# Fitting a minibinder to a YlxR domain

The surface covered by the starting binder is a patch of leucine, isoleucine, phenylalanine and proline side chains, with charged residues and the chain's N-terminus around it. It belongs to a YlxR domain-containing protein from unclassified Candidatus Peregrinibacteria, and the 94-residue minibinder meets it with its first two helices. Every structure and outcome here is a computational prediction, and none comes from an assay.

Target sequence: MVSLRTCIGCRQKFPQLELLKITRLKNQTIKIIFPLVKEMGESGRSVYLCPKTGCFDKCFKRKGKDGVEYGLKVKVDDKTRNSILEKIDKTEN

Starting binder sequence: QPQLSGNIEAAFRFFLNEAEDAAELGIDFEGFYRAVVDYYREYLAELREQRARSPDPAAVDARIARLERKRREMYRFMRRLAREHGIEFEMEDQ

A model of the two together, with the target as the first chain:
């Protein structure tokens, strides 16, 4: 069965192949990975995101329970966030 | 020629631009291709089961044919993109 996941940014459902996966690592940082490739024993919380800058911004700007930092129990400094945003922007167009 | 979903292309290009990180996590281009092949294989299997039960098997056959074309387009796209990034890609079209 094709598995759908909800984008934490736009809150719409997509097949996993169409999304990025944001996962928390043991060192309390995040990594963005492709959800279908080698779903190794990475333990920890994950959320899914459209590969679009708008969705990335939304998930970090949301306050409280609906935001990615609350959901993953992690803080991401502005430099790291902006670096990832620029990389997504380069692929969006 | 038919295009992949915009999200699929963007996700794929993102991972190729981040190849160092993908390799660090055990993700490689061949592993990515295998995941895509498995995704399409599962979807095709679901459609074939639906065909067996469908009151309109020709409509399901059309969906199967479309999905198989998308799989072949994905293979050609991945092969082209690997070449653009200097990545060795020795997998055959599945």
């Amino acid at each position: 069965m094709v598995s759908l996941r909800t984008c934490i940014g736009c809150r719409q459902k997509f097949p996993q192949l169409e999304l990025l996966k944001i996962t928390r690592l043991k060192n309390q940082t995040i990594k963005i990975i492709f959800p279908l490739v080698k779903e190794m024993g990475e333990s920890g919380r994950s959320v899914y995101l459209c590969p679009k800058t708008g969705c990335f911004d939304k998930c970090f700007k949301r306050k409280g329970k609906d935001g990615v930092e609350y959901g993953l129990k992690v803080k991401v400094d502005d430099k790291t966030r902006n670096s990832i945003l620029e990389k997504i922007d380069k692929t969006e167009n | 020629q038919p295009q992949l979903s915009g999200n699929i292309e963007a996700a794929f290009r993102f991972f190729l631009n981040e190849a160092e990180d993908a390799a660090e996590l055990g993700i490689d281009f061949e592993g990515f291709y295998r995941a895509v092949v498995d995704y399409y294989r599962e979807y095709l299997a679901e459609l074939r089961e639906q065909r067996a039960r469908s009151p309109d098997p020709a409509a399901v056959d059309a969906r199967i044919a479309r999905l198989e074309r998308k799989r072949r387009e994905m293979y050609r796209f991945m092969r082209r993109l690997a070449r653009e990034h200097g990545i060795e890609f020795e997998m055959e079209d599945q």

Each round makes substitutions in the running best binder and is compared with it.

## Round 1: phenylalanine 14 to lysine, phenylalanine 32 to tyrosine, tyrosine 39 to arginine

Problem: What happens when three aromatic positions in helices 1 and 2 become more polar?

Solution: The predicted effect is negative, and no reliable pose emerges. Originally, binder Phe14 lies against target Leu20, Ile32 and the C-terminal helix, Phe32 against target Phe34, and Tyr39 against target Val2, Pro15 and Leu17. Charges probably suit these oily sites poorly, though no substitution is tested alone.

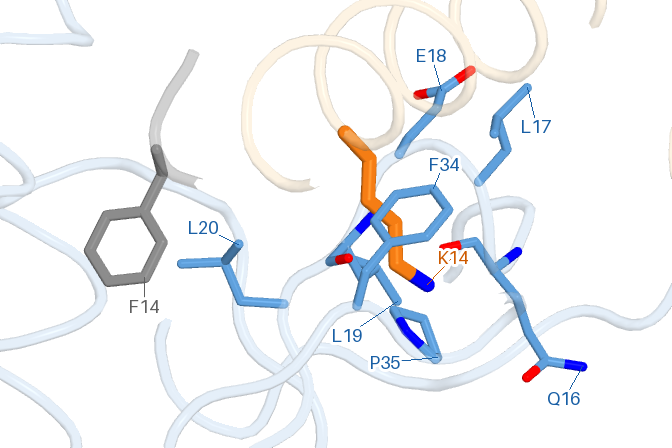
Phenylalanine 14 to lysine, overlaid on the earlier pose near target Leu17, Leu20 and Phe34, with the old side chain gray, the new one orange and target residues blue. Here and below, any dashes link polar atoms that lie close in one sampled model; the text follows the consensus of the predictions, so the two can differ.

## Round 2: isoleucine 8 to threonine, alanine 10 to glutamate, glutamate 18 to leucine, tyrosine 39 to methionine

Problem: How does the design take three substitutions in helix 1 and one in helix 2?

Solution: It underperforms in silico and cannot be placed with confidence. Polar groups replace binder Ile8, which touched target Leu17 and Glu18, and Ala10, which touched target Pro51. Leucine also cannot keep the salt bridge from binder Glu18 to target Lys87. Any of the four substitutions could contribute.

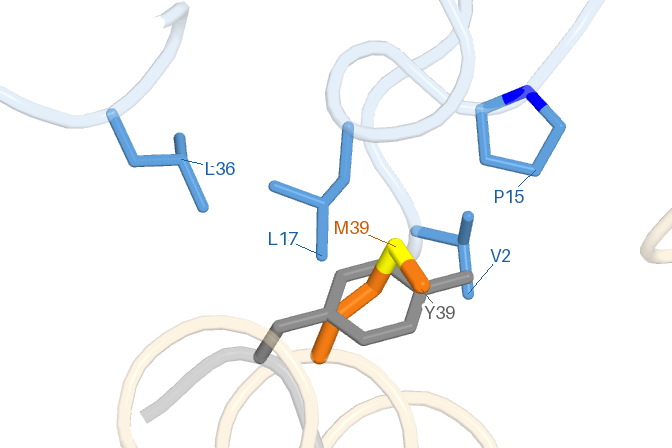
Tyrosine 39 to methionine, with target Val2, Pro15, Leu17 and Leu36.

## Round 3: isoleucine 27 to valine

Problem: Does one carbon in helix 2 matter?

Solution: The substitution is predicted to be tolerated, with essentially no change. Valine loses isoleucine's contact with target Val37, while binder Ala35 gains one with target Phe34. The Val37 contact seems dispensable here, and the running best stays.

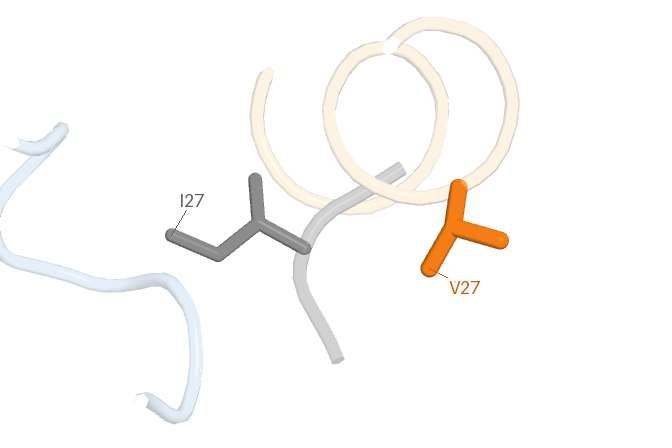
Isoleucine 27 to valine, with the old binder overlaid on the new pose and no target residue close enough to draw.

## Round 4: asparagine 7 to threonine, glutamate 18 to serine

Problem: Can small hydroxyl side chains serve at these helix 1 positions?

Solution: The variant is less likely to bind, by the model, and its pose is uncertain. Binder Asn7 rested on target Glu18 and Pro51, and serine cannot reproduce the salt bridge to target Lys87. Either loss might matter.

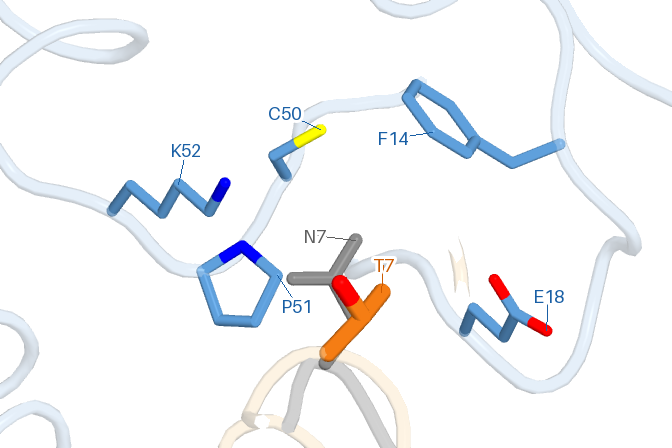
Asparagine 7 to threonine, with target Glu18, Pro51 and Lys52.

## Round 5: serine 5 to asparagine, asparagine 7 to leucine, tyrosine 43 to phenylalanine, glutamate 46 to serine

Problem: What follows from altering early helix 1 and late helix 2 together?

Solution: The set is predicted to be damaging, leaving no dependable pose. Binder Ser5 and Asn7 bordered target Glu18, and Tyr43 touched target Val2. Binder Glu46 hydrogen-bonded to the backbone of target Met1 and Val2, which serine may be too short to reach.

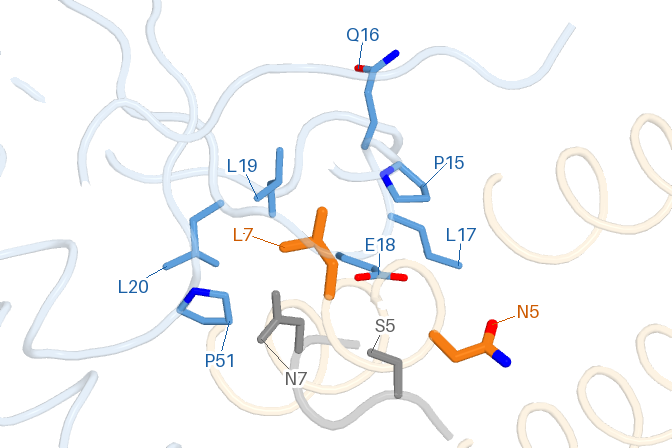
Asparagine 7 to leucine and serine 5 to asparagine, overlaid on the earlier pose near target Leu17, Glu18 and Pro51.

## Round 6: phenylalanine 14 to tyrosine, isoleucine 27 to glutamate

Problem: What do a hydroxyl in helix 1 and a charge in helix 2 bring?

Solution: The predicted effect is negative, and the binder's placement is unresolved. Phe14's largely nonpolar site may offer a hydroxyl no partner, and glutamate is a poor match for target Val37, which Ile27 touched. The two effects cannot be separated.

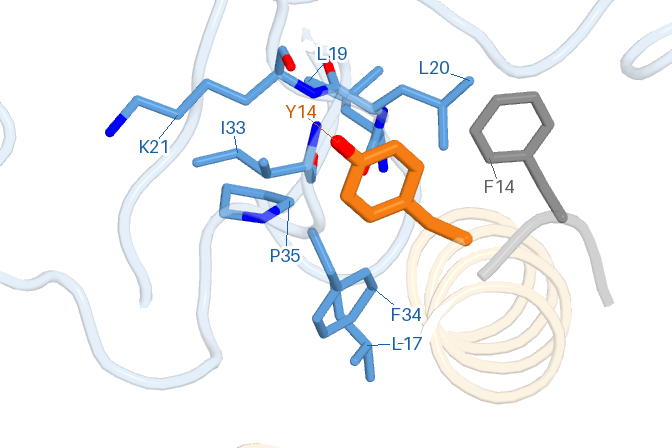
Phenylalanine 14 to tyrosine, overlaid on the earlier pose near target Leu20, Ile33 and Phe34.

## Round 7: glutamine 3 to leucine, glutamine 50 to glutamate, leucine 67 to threonine

Problem: How do substitutions scattered over the N-terminal loop and helices 2 and 3 fare?

Solution: The variant outperforms in silico and becomes the running best. None of these positions touches the target consistently, before or after, and binder Glu46 loses its hydrogen bond to target Val2. The contacts do not explain the gain.

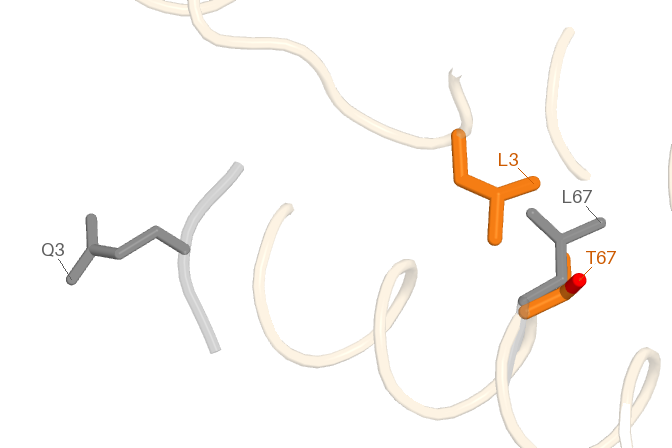
Glutamine 3 to leucine and leucine 67 to threonine, with the old binder overlaid on the new pose and no target residue close enough to draw.

## Round 8: alanine 11 to isoleucine, glutamate 88 to serine

Problem: What comes of a larger side chain in helix 1 and a smaller one in a late loop?

Solution: The pair is predicted to stabilize the complex, and both carry forward. Ala11 only grazed the target, whereas Ile11 nestles against target Glu18, Leu19, Leu20, Phe34, Pro35 and Pro51. Position 88 stays off the interface. Filling a hydrophobic hollow is a plausible explanation, though Ile11 is not tested alone.

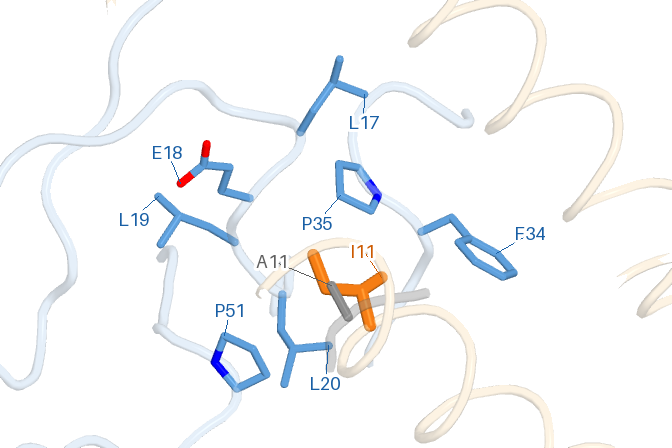
Alanine 11 to isoleucine, with target Leu19, Leu20, Phe34 and Pro51.

## Round 9: arginine 13 to histidine, glutamate 18 to arginine, glycine 31 to glutamate

Problem: How does redistributing charge across helices 1 and 2 play out?

Solution: The variant is much less likely to bind, by the model. Histidine retains little of Arg13's contact with target Thr91. Binder Glu18 lay against target Lys87, but arginine sits near target Lys31, where repulsion may contribute. Position 31 of the binder only brushes target Val37 either way.

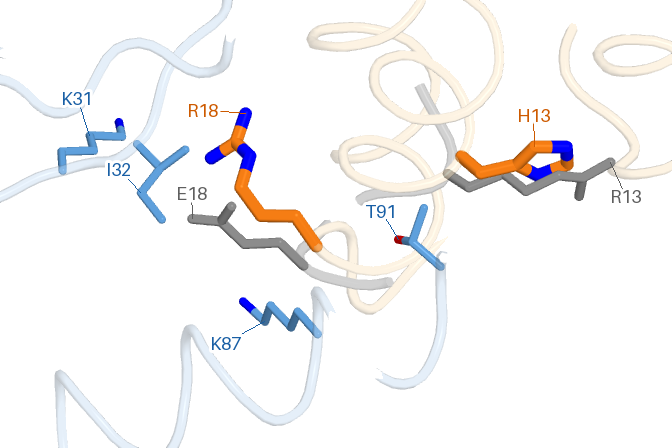
Glutamate 18 to arginine and arginine 13 to histidine, with target Lys31, Lys87 and Thr91.

## Round 10: tyrosine 39 to leucine

Problem: Does this helix 2 position need a ring?

Solution: Leucine is predicted to be advantageous and joins the running best. It covers the same target Val2, Pro15 and Leu17, so nonpolar packing apparently suffices. Elsewhere, the backbone of binder Leu3 gains a hydrogen bond to target Glu18, while binder Leu25 and Phe32 leave target Phe34. The source of the gain is unclear.

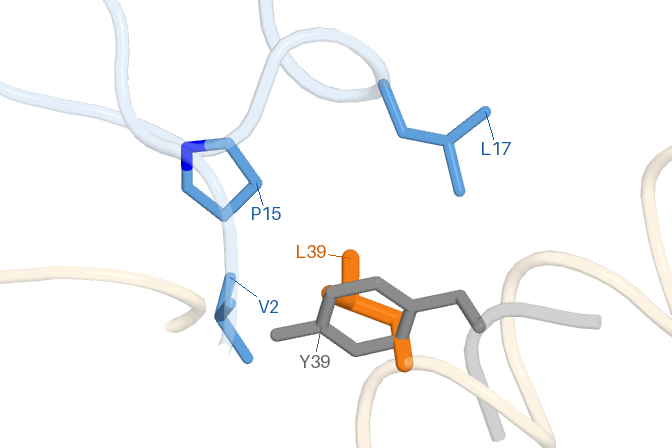
Tyrosine 39 to leucine, with target Val2, Pro15 and Leu17.

## Round 11: isoleucine 11 to phenylalanine

Problem: What does an aromatic ring do at this helix 1 position?

Solution: It underperforms in silico. The ring keeps isoleucine's partners and adds target Leu19, Phe34 and Thr91. However, binder Phe15 leaves target Phe34, and Leu3 loses its hydrogen bond. The extra bulk may displace neighbors, so a wider reach need not mean a better fit.

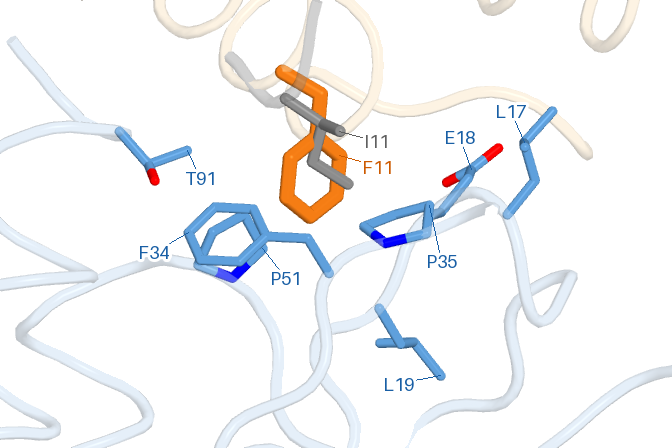
Isoleucine 11 to phenylalanine, with target Leu19, Phe34, Pro51 and Thr91.

## Round 12: isoleucine 8 to tyrosine

Problem: And what does a ring do one turn earlier?

Solution: The predicted effect is strongly negative. Isoleucine lay against target Glu18, which tyrosine hardly reaches. Despite new contacts nearby, binder Pro2 leaves target Pro15, Phe14 leaves target Phe34, and Leu3's hydrogen bond disappears. The ring seems to shift how helix 1 sits.

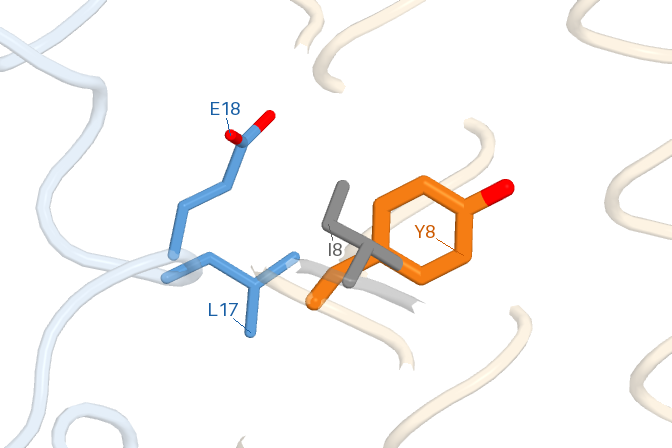
Isoleucine 8 to tyrosine, with target Leu17 and Glu18.

## Round 13: leucine 25 to arginine

Problem: How is a positive charge received early in helix 2?

Solution: Arginine is predicted to destabilize the complex severely. Leucine rested on target Val37, while arginine finds no lasting partner, and binder Pro2, Leu3 and Ala10 also lose contacts. Trading hydrophobic packing for a cation near the target's lysines is a possible cause.

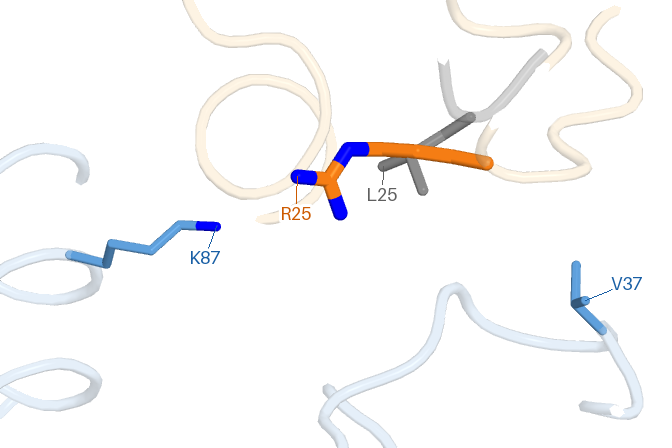
Leucine 25 to arginine, with target Val37 and Lys87.

## Round 14: phenylalanine 15 to isoleucine, isoleucine 27 to alanine, glycine 31 to alanine, leucine 39 to tyrosine

Problem: What results from resizing four residues across helices 1 and 2?

Solution: The variant is more likely to bind, by the model, and all four substitutions carry forward. Ile15 keeps target Phe34 and adds Val37, which Ala27 releases and Ala31 skims. Tyr39 has the same partners as leucine. Binder Ile11 gains target Phe34, and Phe14 gains target Ile33. The center may pack better, but no single substitution earns the credit, and tyrosine's return does not overturn round 10.

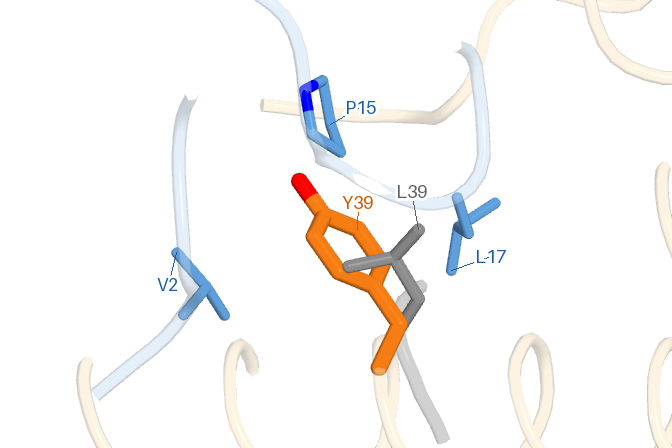
Leucine 39 to tyrosine, with target Val2, Pro15 and Leu17.

## Round 15: arginine 13 to glutamine, aspartate 28 to histidine, alanine 31 to glycine, tyrosine 39 to proline

Problem: What happens when two charges go and helix 2 gains glycine and proline?

Solution: The design underperforms badly in silico, with no credible pose. Binder Arg13 touched target Thr91 and Asn93, and Asp28 formed a salt bridge with target Lys38. Besides disturbing these, the set introduces two residues that tend to weaken helices, one at the Tyr39 packing site.

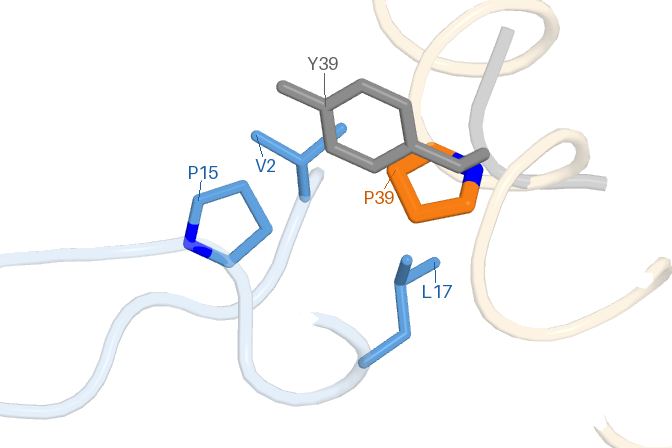
Tyrosine 39 to proline, overlaid on the earlier pose near target Val2, Pro15 and Leu17.

## Round 16: glutamine 1 to asparagine, alanine 10 to serine, isoleucine 11 to arginine

Problem: How does a more polar helix 1 with a shorter first residue fare?

Solution: The combination is predicted to be highly damaging. Position 1 remains marginal, and Ser10 keeps target Pro51 but loses Thr91. Arg11 hydrogen-bonds to the backbone of target Leu17 and Pro35, yet gives up Leu19, Leu20 and Pro51. The new bonds probably cannot repay the lost hydrophobic packing.

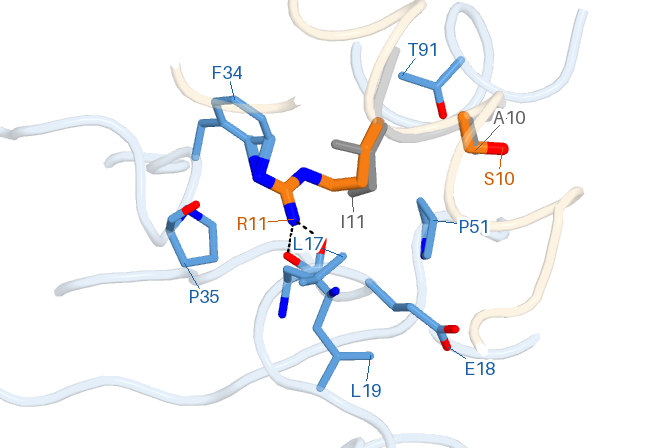
Isoleucine 11 to arginine and alanine 10 to serine, with target Leu17, Pro35, Pro51 and Thr91.

## Round 17: leucine 3 to glycine, arginine 13 to aspartate, glutamate 24 to aspartate

Problem: What does shortening three side chains in the binder's first third do?

Solution: The predicted effect is sharply negative. Gly3 loses the contacts that leucine by now makes with target Pro15, Leu17 and Glu18. Asp13 keeps target Thr91 but not Asn93, and Asp24 lacks glutamate's salt bridge to target Lys38. Reach may matter at any of the three.

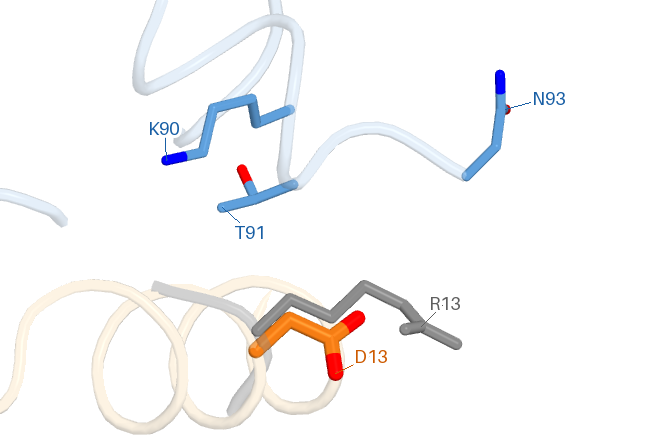
Arginine 13 to aspartate, with target Lys90, Thr91 and Asn93.

## What this target wants from a binder

The overall best is the round 14 design, which far outperforms the start in silico and has a confidently predicted interface. It carries Leu3, Ile11, Ile15, Ala27, Ala31, Glu50, Thr67 and Ser88, with Tyr39 restored.

Final binder sequence: QPLLSGNIEAIFRFILNEAEDAAELGADFEAFYRAVVDYYREYLAELREERARSPDPAAVDARIARTERKRREMYRFMRRLAREHGISFEMEDQ

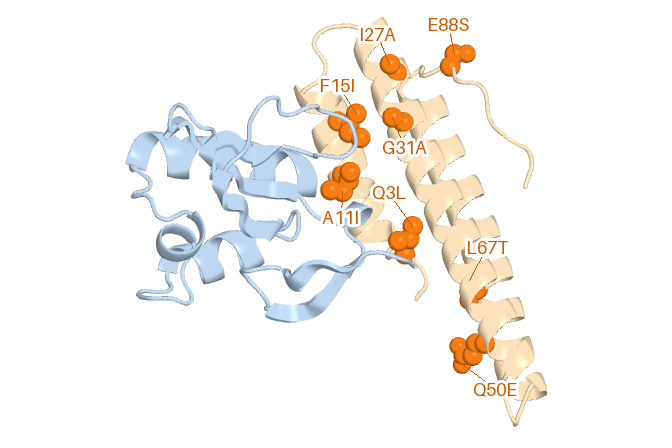
The final complex, with the target pale blue, the binder pale orange and side chains that differ from the start as orange spheres.

The predictions favor a hydrophobic center, with binder Ile11, Phe14, Ile15 and Phe32 covering the target patch around Leu20 and Phe34. Position 11 does best with a medium, branched side chain. Binder Leu3 and either leucine or tyrosine at 39 cover target Pro15 and Leu17.

Around this center, the favored design pairs binder Glu18 with target Lys87, and binder Glu24 and Asp28 with target Lys38. Binder Glu42 and Glu46 hydrogen-bond to the target's N-terminal backbone, Asn7 bonds to target Glu18, and Arg13 reaches target Thr91 and Asn93. Support for these comes from the modelled contacts and from combined substitutions only.

Single substitutions argue against phenylalanine at binder position 11, tyrosine at 8 and arginine at 25. Less directly, the predictions disfavor charges in the hydrophobic center, proline in helix 2, and shortening or reversing the acids that face the target's lysines.